# Mutating a minibinder against a DjlA N-terminal domain protein

The target was a co-chaperone DjlA N-terminal domain-containing protein from Rhodobacterales, and the binder was a 79-residue helical minibinder.

Target sequence: MFSELLTRLTQPRPLPLPDTDARLALAALLVRVAKSDNNFAFEEVRQIDRILAERYGLSPVAAAKLRAQAQKMEPQAPATADFARSVKAAVPYADRSAVVAALWSVIVSDGAEKPEEAVVLAEIAGVLGVSTEDLEKG

Starting binder sequence: SRARKVRRVLKLLEDFAVALEVSHPEGIGAFEEVLRRAEETRDLAEMVRGFRAFLATLSPKANYLKSIFEQDLNRILAQ

The site spanned two helical stretches of the target. One offered Phe42, Val45, Arg46 and Asp49. The other, following Ser59, presented nonpolar Pro60, Val61, Ala64 and Ala68 alongside Lys65, Arg67, Gln71 and Lys72.

In helix 1 of the starting binder, Leu12 rested on target Val61, Asp15 and Glu21 formed salt bridges with target Lys65 and Lys72 respectively, and Val22 lay over target Ala68. In helix 4, Tyr64 covered the first stretch, while Ile68, Phe69 and Asp72 gathered around target Pro60 and Val61.

All structures and outcomes were computed rather than measured, with each effect drawn from a comparison of predicted interfaces.

## 1. Lys11Glu and His24Phe

Together, Lys11Glu and His24Phe gave stronger predicted binding than the starting design. Binder Lys11, in helix 1, had sat close to target Lys65, placing two positive charges side by side. Glutamate removed that pairing without forming a stable contact of its own. At binder loop position 24, neither histidine nor phenylalanine consistently touched the target at this stage.

Relief of charge repulsion was a plausible explanation, but neither mutation was tested alone. Both were carried forward, and this mutant became the current lead.

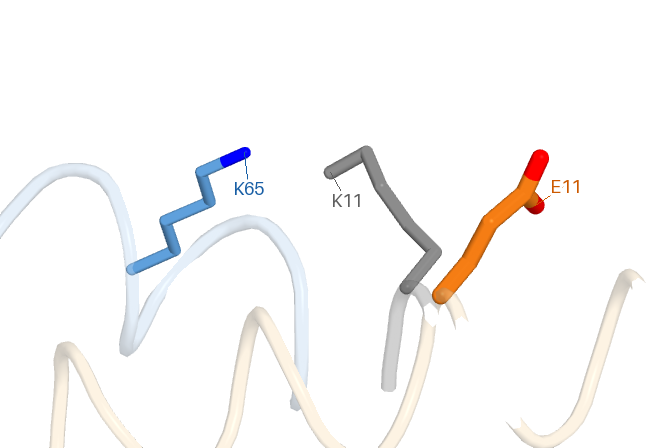
Lys11Glu is shown near target Lys65, with the old side chain in gray, the new one in orange and the target in blue. Throughout, dashed lines are the polar contacts of just the one model drawn; the description keeps to bonds found in a majority of the models.

## 2. Val22Ala

Val22Ala made a poorer predicted binder than the current lead. From helix 1, valine had lain against target Ala68, Gln71 and Lys72, whereas alanine reached only Ala68 and Gln71. A hydrogen bond appeared between binder Ser23 and target Arg67, but apparently did not make up for the nonpolar surface lost with valine's branches. Val22 was kept.

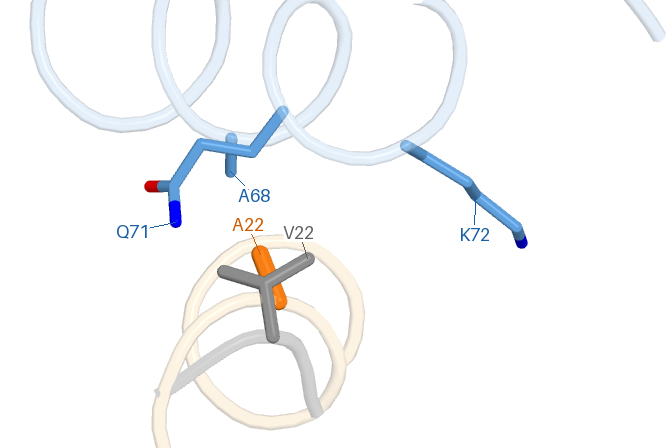
Val22Ala is shown with target Ala68, Gln71 and Lys72.

## 3. Asp15Glu

With Asp15Glu, predicted binding was far weaker. The helix 1 aspartate had rested against target Lys65 and formed a salt bridge with it, while the mutant could not be placed reliably on the target. Both side chains are negative, so the extra methylene of glutamate may have spoiled a closely spaced pairing. The current lead retained Asp15.

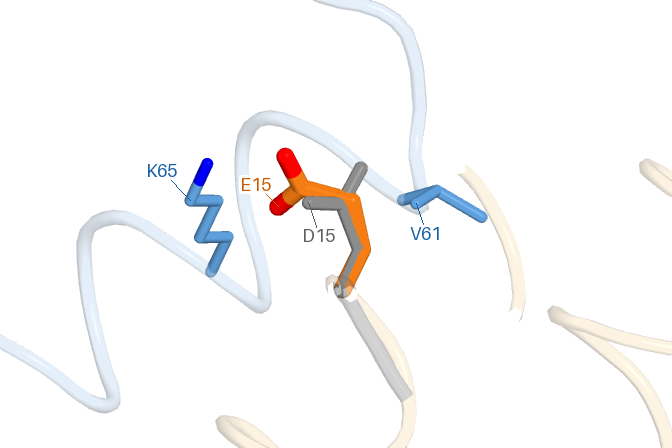
Asp15Glu is overlaid on the earlier design's pose, beside target Val61 and Lys65.

## 4. Leu20Tyr

Leu20Tyr produced a better predicted binder. Neither leucine nor tyrosine at this helix 1 position made a lasting contact with the target, so the contacts did not explain the gain. An indirect effect on how the binder's helices fitted together was possible. Tyr20 joined Glu11 and Phe24 in the current lead.

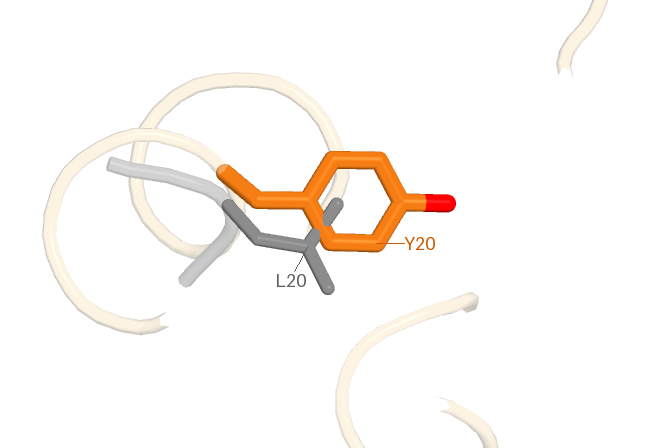
Leu20Tyr is shown with no target residue near enough to draw.

## 5. Phe24Ile and Ile68Val

Combining Phe24Ile with Ile68Val weakened predicted binding greatly. In the current lead, binder loop residue Phe24 now lay against target Phe42, an aromatic pairing that isoleucine did not replace. In helix 4, Ile68 had touched target Pro60, and the smaller valine touched both Pro60 and Val61.

The lost ring, a looser fit of valine, or both could have been responsible. Neither mutation was kept.

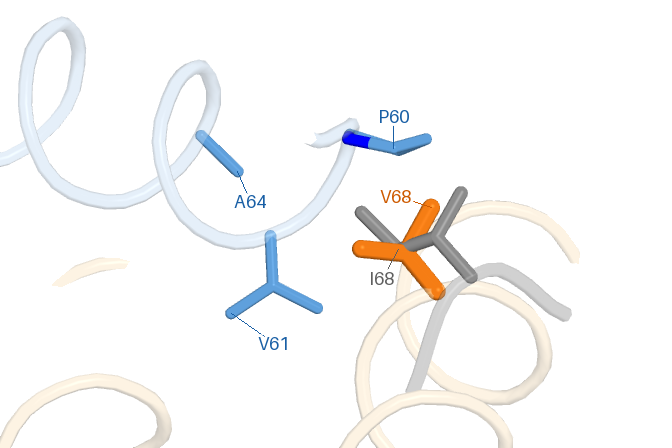
Ile68Val is shown with target Pro60, Val61 and Ala64.

## 6. Tyr64Thr

The Tyr64Thr mutant was a much poorer predicted binder. From helix 4, tyrosine had spread across target Val45, Arg46 and Asp49 and hydrogen-bonded to Asp49. With threonine, no dependable bound arrangement emerged. Threonine also has a hydroxyl, but was probably too short to reach the acid or cover the surface beneath the ring. Tyr64 stayed.

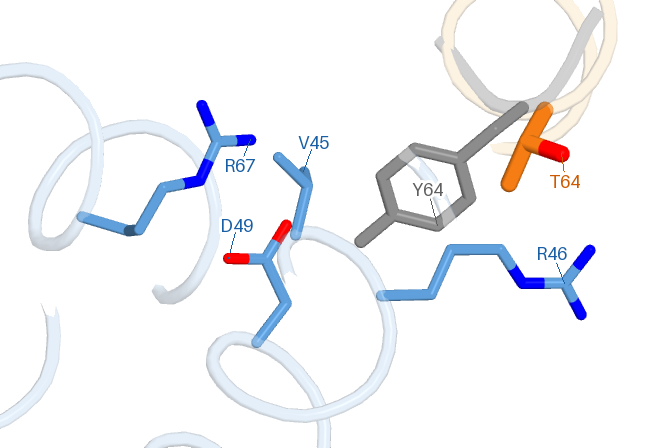
Tyr64Thr is overlaid on the earlier design's pose, with target Val45, Arg46, Asp49 and Arg67.

## 7. Ile68Leu and Asp72Asn

Ile68Leu and Asp72Asn, both in helix 4, left predicted binding far weaker. Binder Ile68 had contacted target Pro60 and binder Asp72 had contacted target Val61, but the mutant's placement was too uncertain to assign new contacts.

Leucine moved the side chain's branch point, and asparagine removed a negative charge near the start of a target helix, where such charges are often favorable. Either change might have mattered, and the pair was dropped.

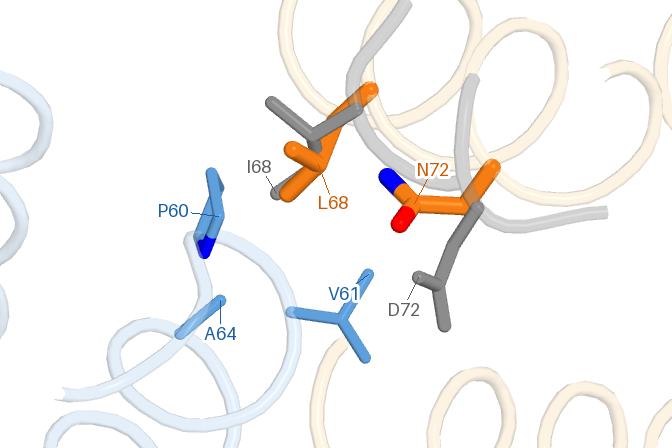
Ile68Leu and Asp72Asn are shown with target Pro60, Val61 and Ala64.

## 8. Phe24Tyr and Ile68Arg

Phe24Tyr with Ile68Arg gave a far poorer predicted binder. The contacts of binder Phe24 with target Phe42 and binder Ile68 with target Pro60 gave way to a complex with no trustworthy arrangement. A long, charged arginine seemed ill suited to the nonpolar patch around that proline, although the hydroxyl added to the loop could also have contributed. The current lead was unchanged.

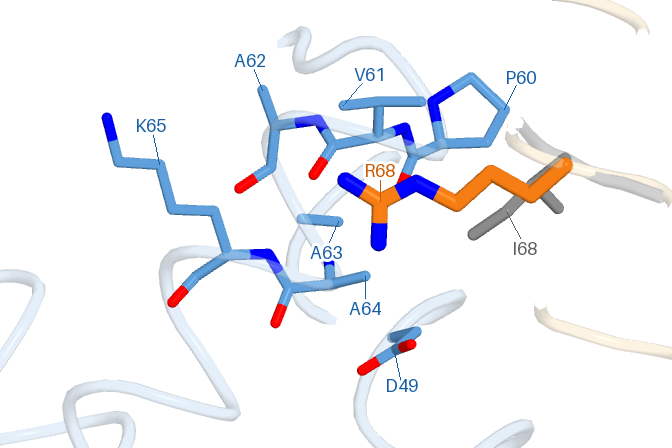
Ile68Arg is overlaid on the earlier design's pose, near target Asp49 and the stretch from Pro60 to Lys65.

## 9. Leu13Gly

Leu13Gly strengthened predicted binding. Position 13, in helix 1, had no persistent target contact before or after, but the interface shifted elsewhere. Binder Ala19 settled onto target Ala64, and binder Asp72 gained a hydrogen bond to target Ser59 and a contact with Pro60. Meanwhile, binder Phe69 lost its contact with target Val61.

Glycine usually destabilizes a helix, but removing the bulky leucine may have let the binder seat itself differently. Gly13 was added to the current lead.

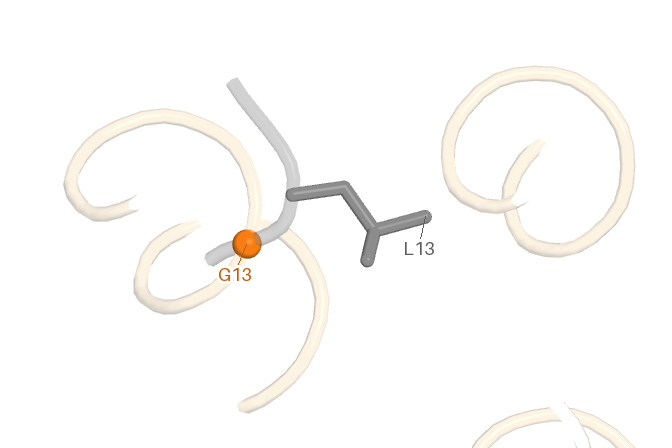
Leu13Gly is shown with no target residue within drawing range.

## 10. Lys61Glu

After Lys61Glu, predicted binding was about the same. This binder loop lysine had only grazed target Phe42, and glutamate made no regular contact. Binder Phe24 also lost its contact with target Phe42, suggesting that the aromatic pairing was dispensable in this mutant. The mutation was not adopted.

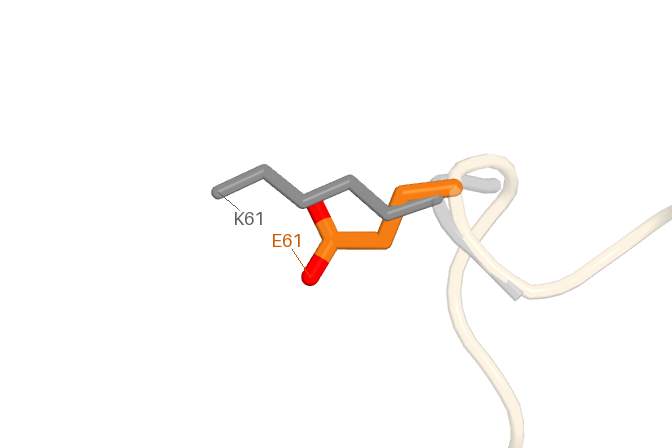
Lys61Glu is shown with no target residue close enough to include.

## 11. Gly27Ser and Ala53Glu

Gly27Ser and Ala53Glu made no appreciable difference to predicted binding. The positions, in binder helices 2 and 3 respectively, did not engage the target with either the old or the new residues, which probably explained why the added hydroxyl and charge were tolerated. Neither was carried forward.

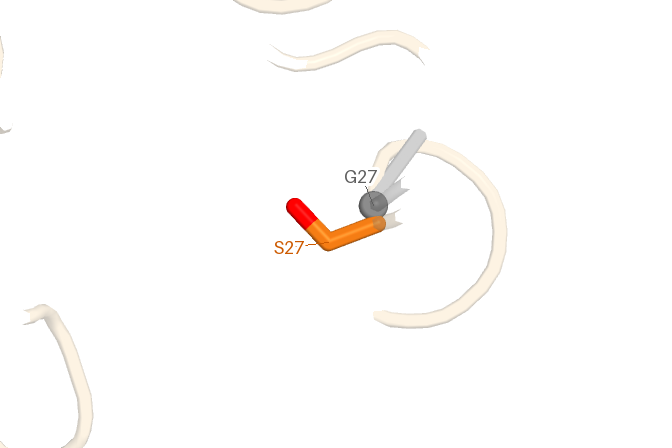
Gly27Ser is shown without target residues, as none lay near enough.

## 12. Ile68Trp and Asp72Asn

Pairing Ile68Trp with Asp72Asn made predicted binding much weaker. In the current lead, binder Ile68 lay against target Pro60 and Val61. Binder Asp72 touched the same pair and hydrogen-bonded to target Ser59 and the backbone of Val61. The mutant had no credible position on the target.

Tryptophan may have been too bulky, and asparagine may have accepted those hydrogen bonds less well. Asp72Asn had also appeared in mutant 7, again alongside a change at binder position 68, so its own effect remained unknown. Both mutations were discarded.

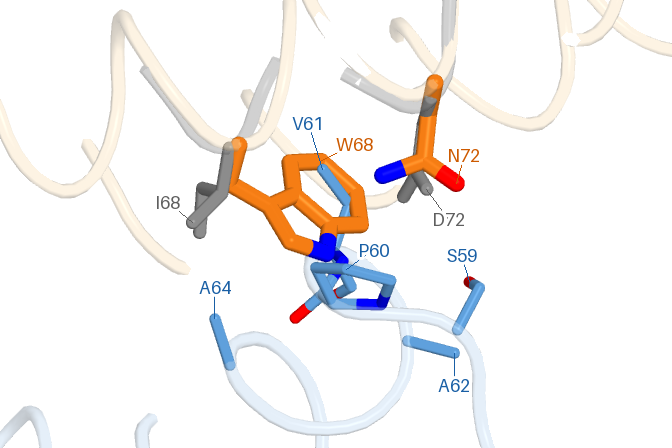
Ile68Trp and Asp72Asn are overlaid on the earlier design's pose, with target Ser59, Pro60, Val61, Ala62 and Ala64.

## 13. Ala53Glu

On its own, Ala53Glu yielded a predicted binder comparable to the current lead. Neither side chain at this helix 3 position held a contact with the target, in agreement with mutant 11. Ala53 was retained.

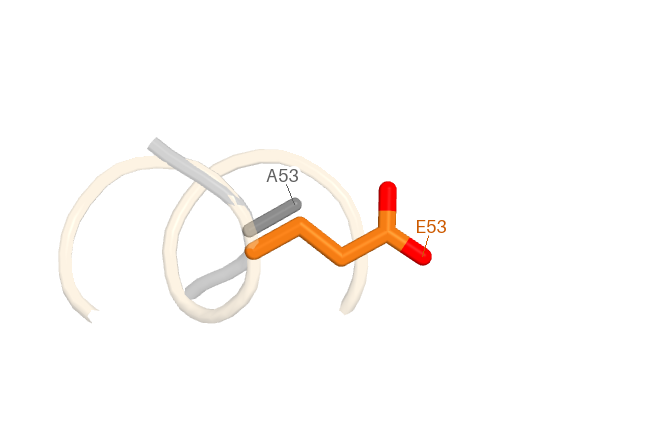
Ala53Glu is shown with no target residue in drawing distance.

## 14. Ala3Pro

Ala3Pro left predicted binding essentially unchanged. Neither residue engaged the target from this position at the start of helix 1, and proline is generally easier to accommodate in a helix's first turn than in its middle. The mutation was not kept.

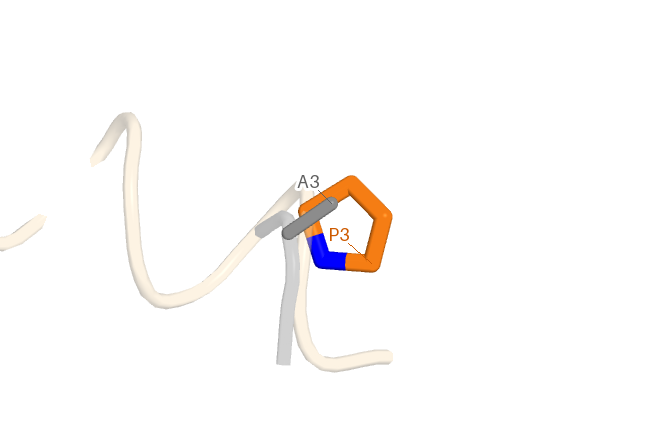
Ala3Pro is shown alone, with the target too distant to draw.

## 15. Asp72Glu

With Asp72Glu, predicted binding stayed roughly level. The helix 4 aspartate had hydrogen-bonded to target Ser59 and the Val61 backbone, whereas glutamate only brushed Ser59, Pro60 and Val61. Those particular hydrogen bonds therefore seemed unnecessary, and a negative charge near the start of the target helix may have sufficed. The same substitution had been far less well tolerated at binder position 15. Asp72 remained in the current lead.

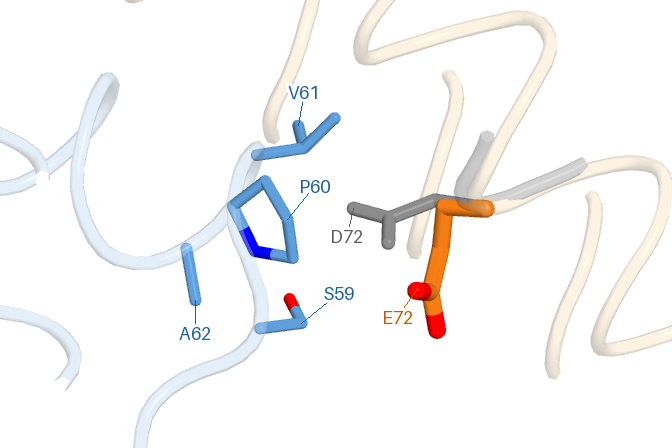
Asp72Glu is shown with target Ser59, Pro60, Val61 and Ala62.

## 16. Ala3Pro and Lys61Glu

Ala3Pro and Lys61Glu together gave about the same predicted binding as the current lead, as each had separately. Binder position 3 again made no lasting contact, and loop residue Glu61 skimmed target Phe42 much as lysine had. Neither mutation was adopted.

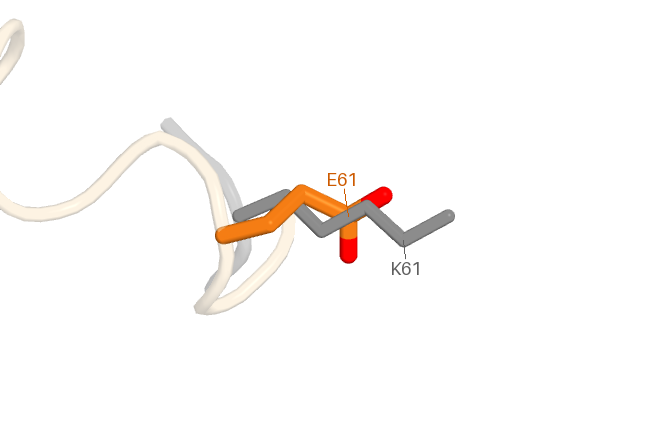
Lys61Glu from the double mutant is shown with no target residue near enough to draw.

## The final design and what the target wants

The best design was mutant 9, carrying Lys11Glu, Leu13Gly, Leu20Tyr and His24Phe. It was a far better predicted binder than the starting design, and its interface was modelled with confidence.

Final binder sequence: SRARKVRRVLELGEDFAVAYEVSFPEGIGAFEEVLRRAEETRDLAEMVRGFRAFLATLSPKANYLKSIFEQDLNRILAQ

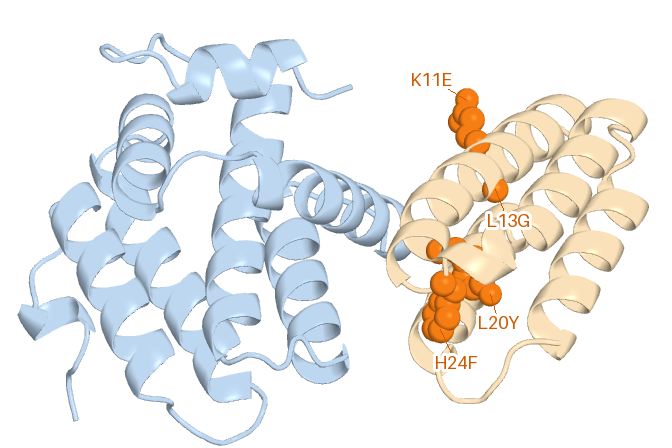
The final complex is shown with the target in pale blue, the binder in pale orange and the side chains that differ from the start as orange spheres.

Along binder helix 1, the predictions favored a short acid at position 15 to pair with target Lys65, and valine over alanine at 22 to cover target Ala68 and Gln71. Binder Leu12, Val18 and Ala19 added nonpolar contacts but were never varied. In helix 4, they favored tyrosine at 64, with its ring on the target's Phe42 to Asp49 stretch and a hydrogen bond to Asp49. They also favored isoleucine at 68 against target Pro60 and Val61, together with either acid at 72 near target Ser59.

Around this core, the predictions preferred binder Gly13 and Tyr20, presumably for indirect reasons, and Glu11 and Phe24 as a pair. The substitutions tried at binder positions 3, 27, 53 and 61 mattered little. The predictions argued against lengthening Asp15 or shrinking Val22 or Tyr64. Every mutant that replaced Ile68 also had far weaker predicted binding, although each carried a second mutation that could have shared the blame.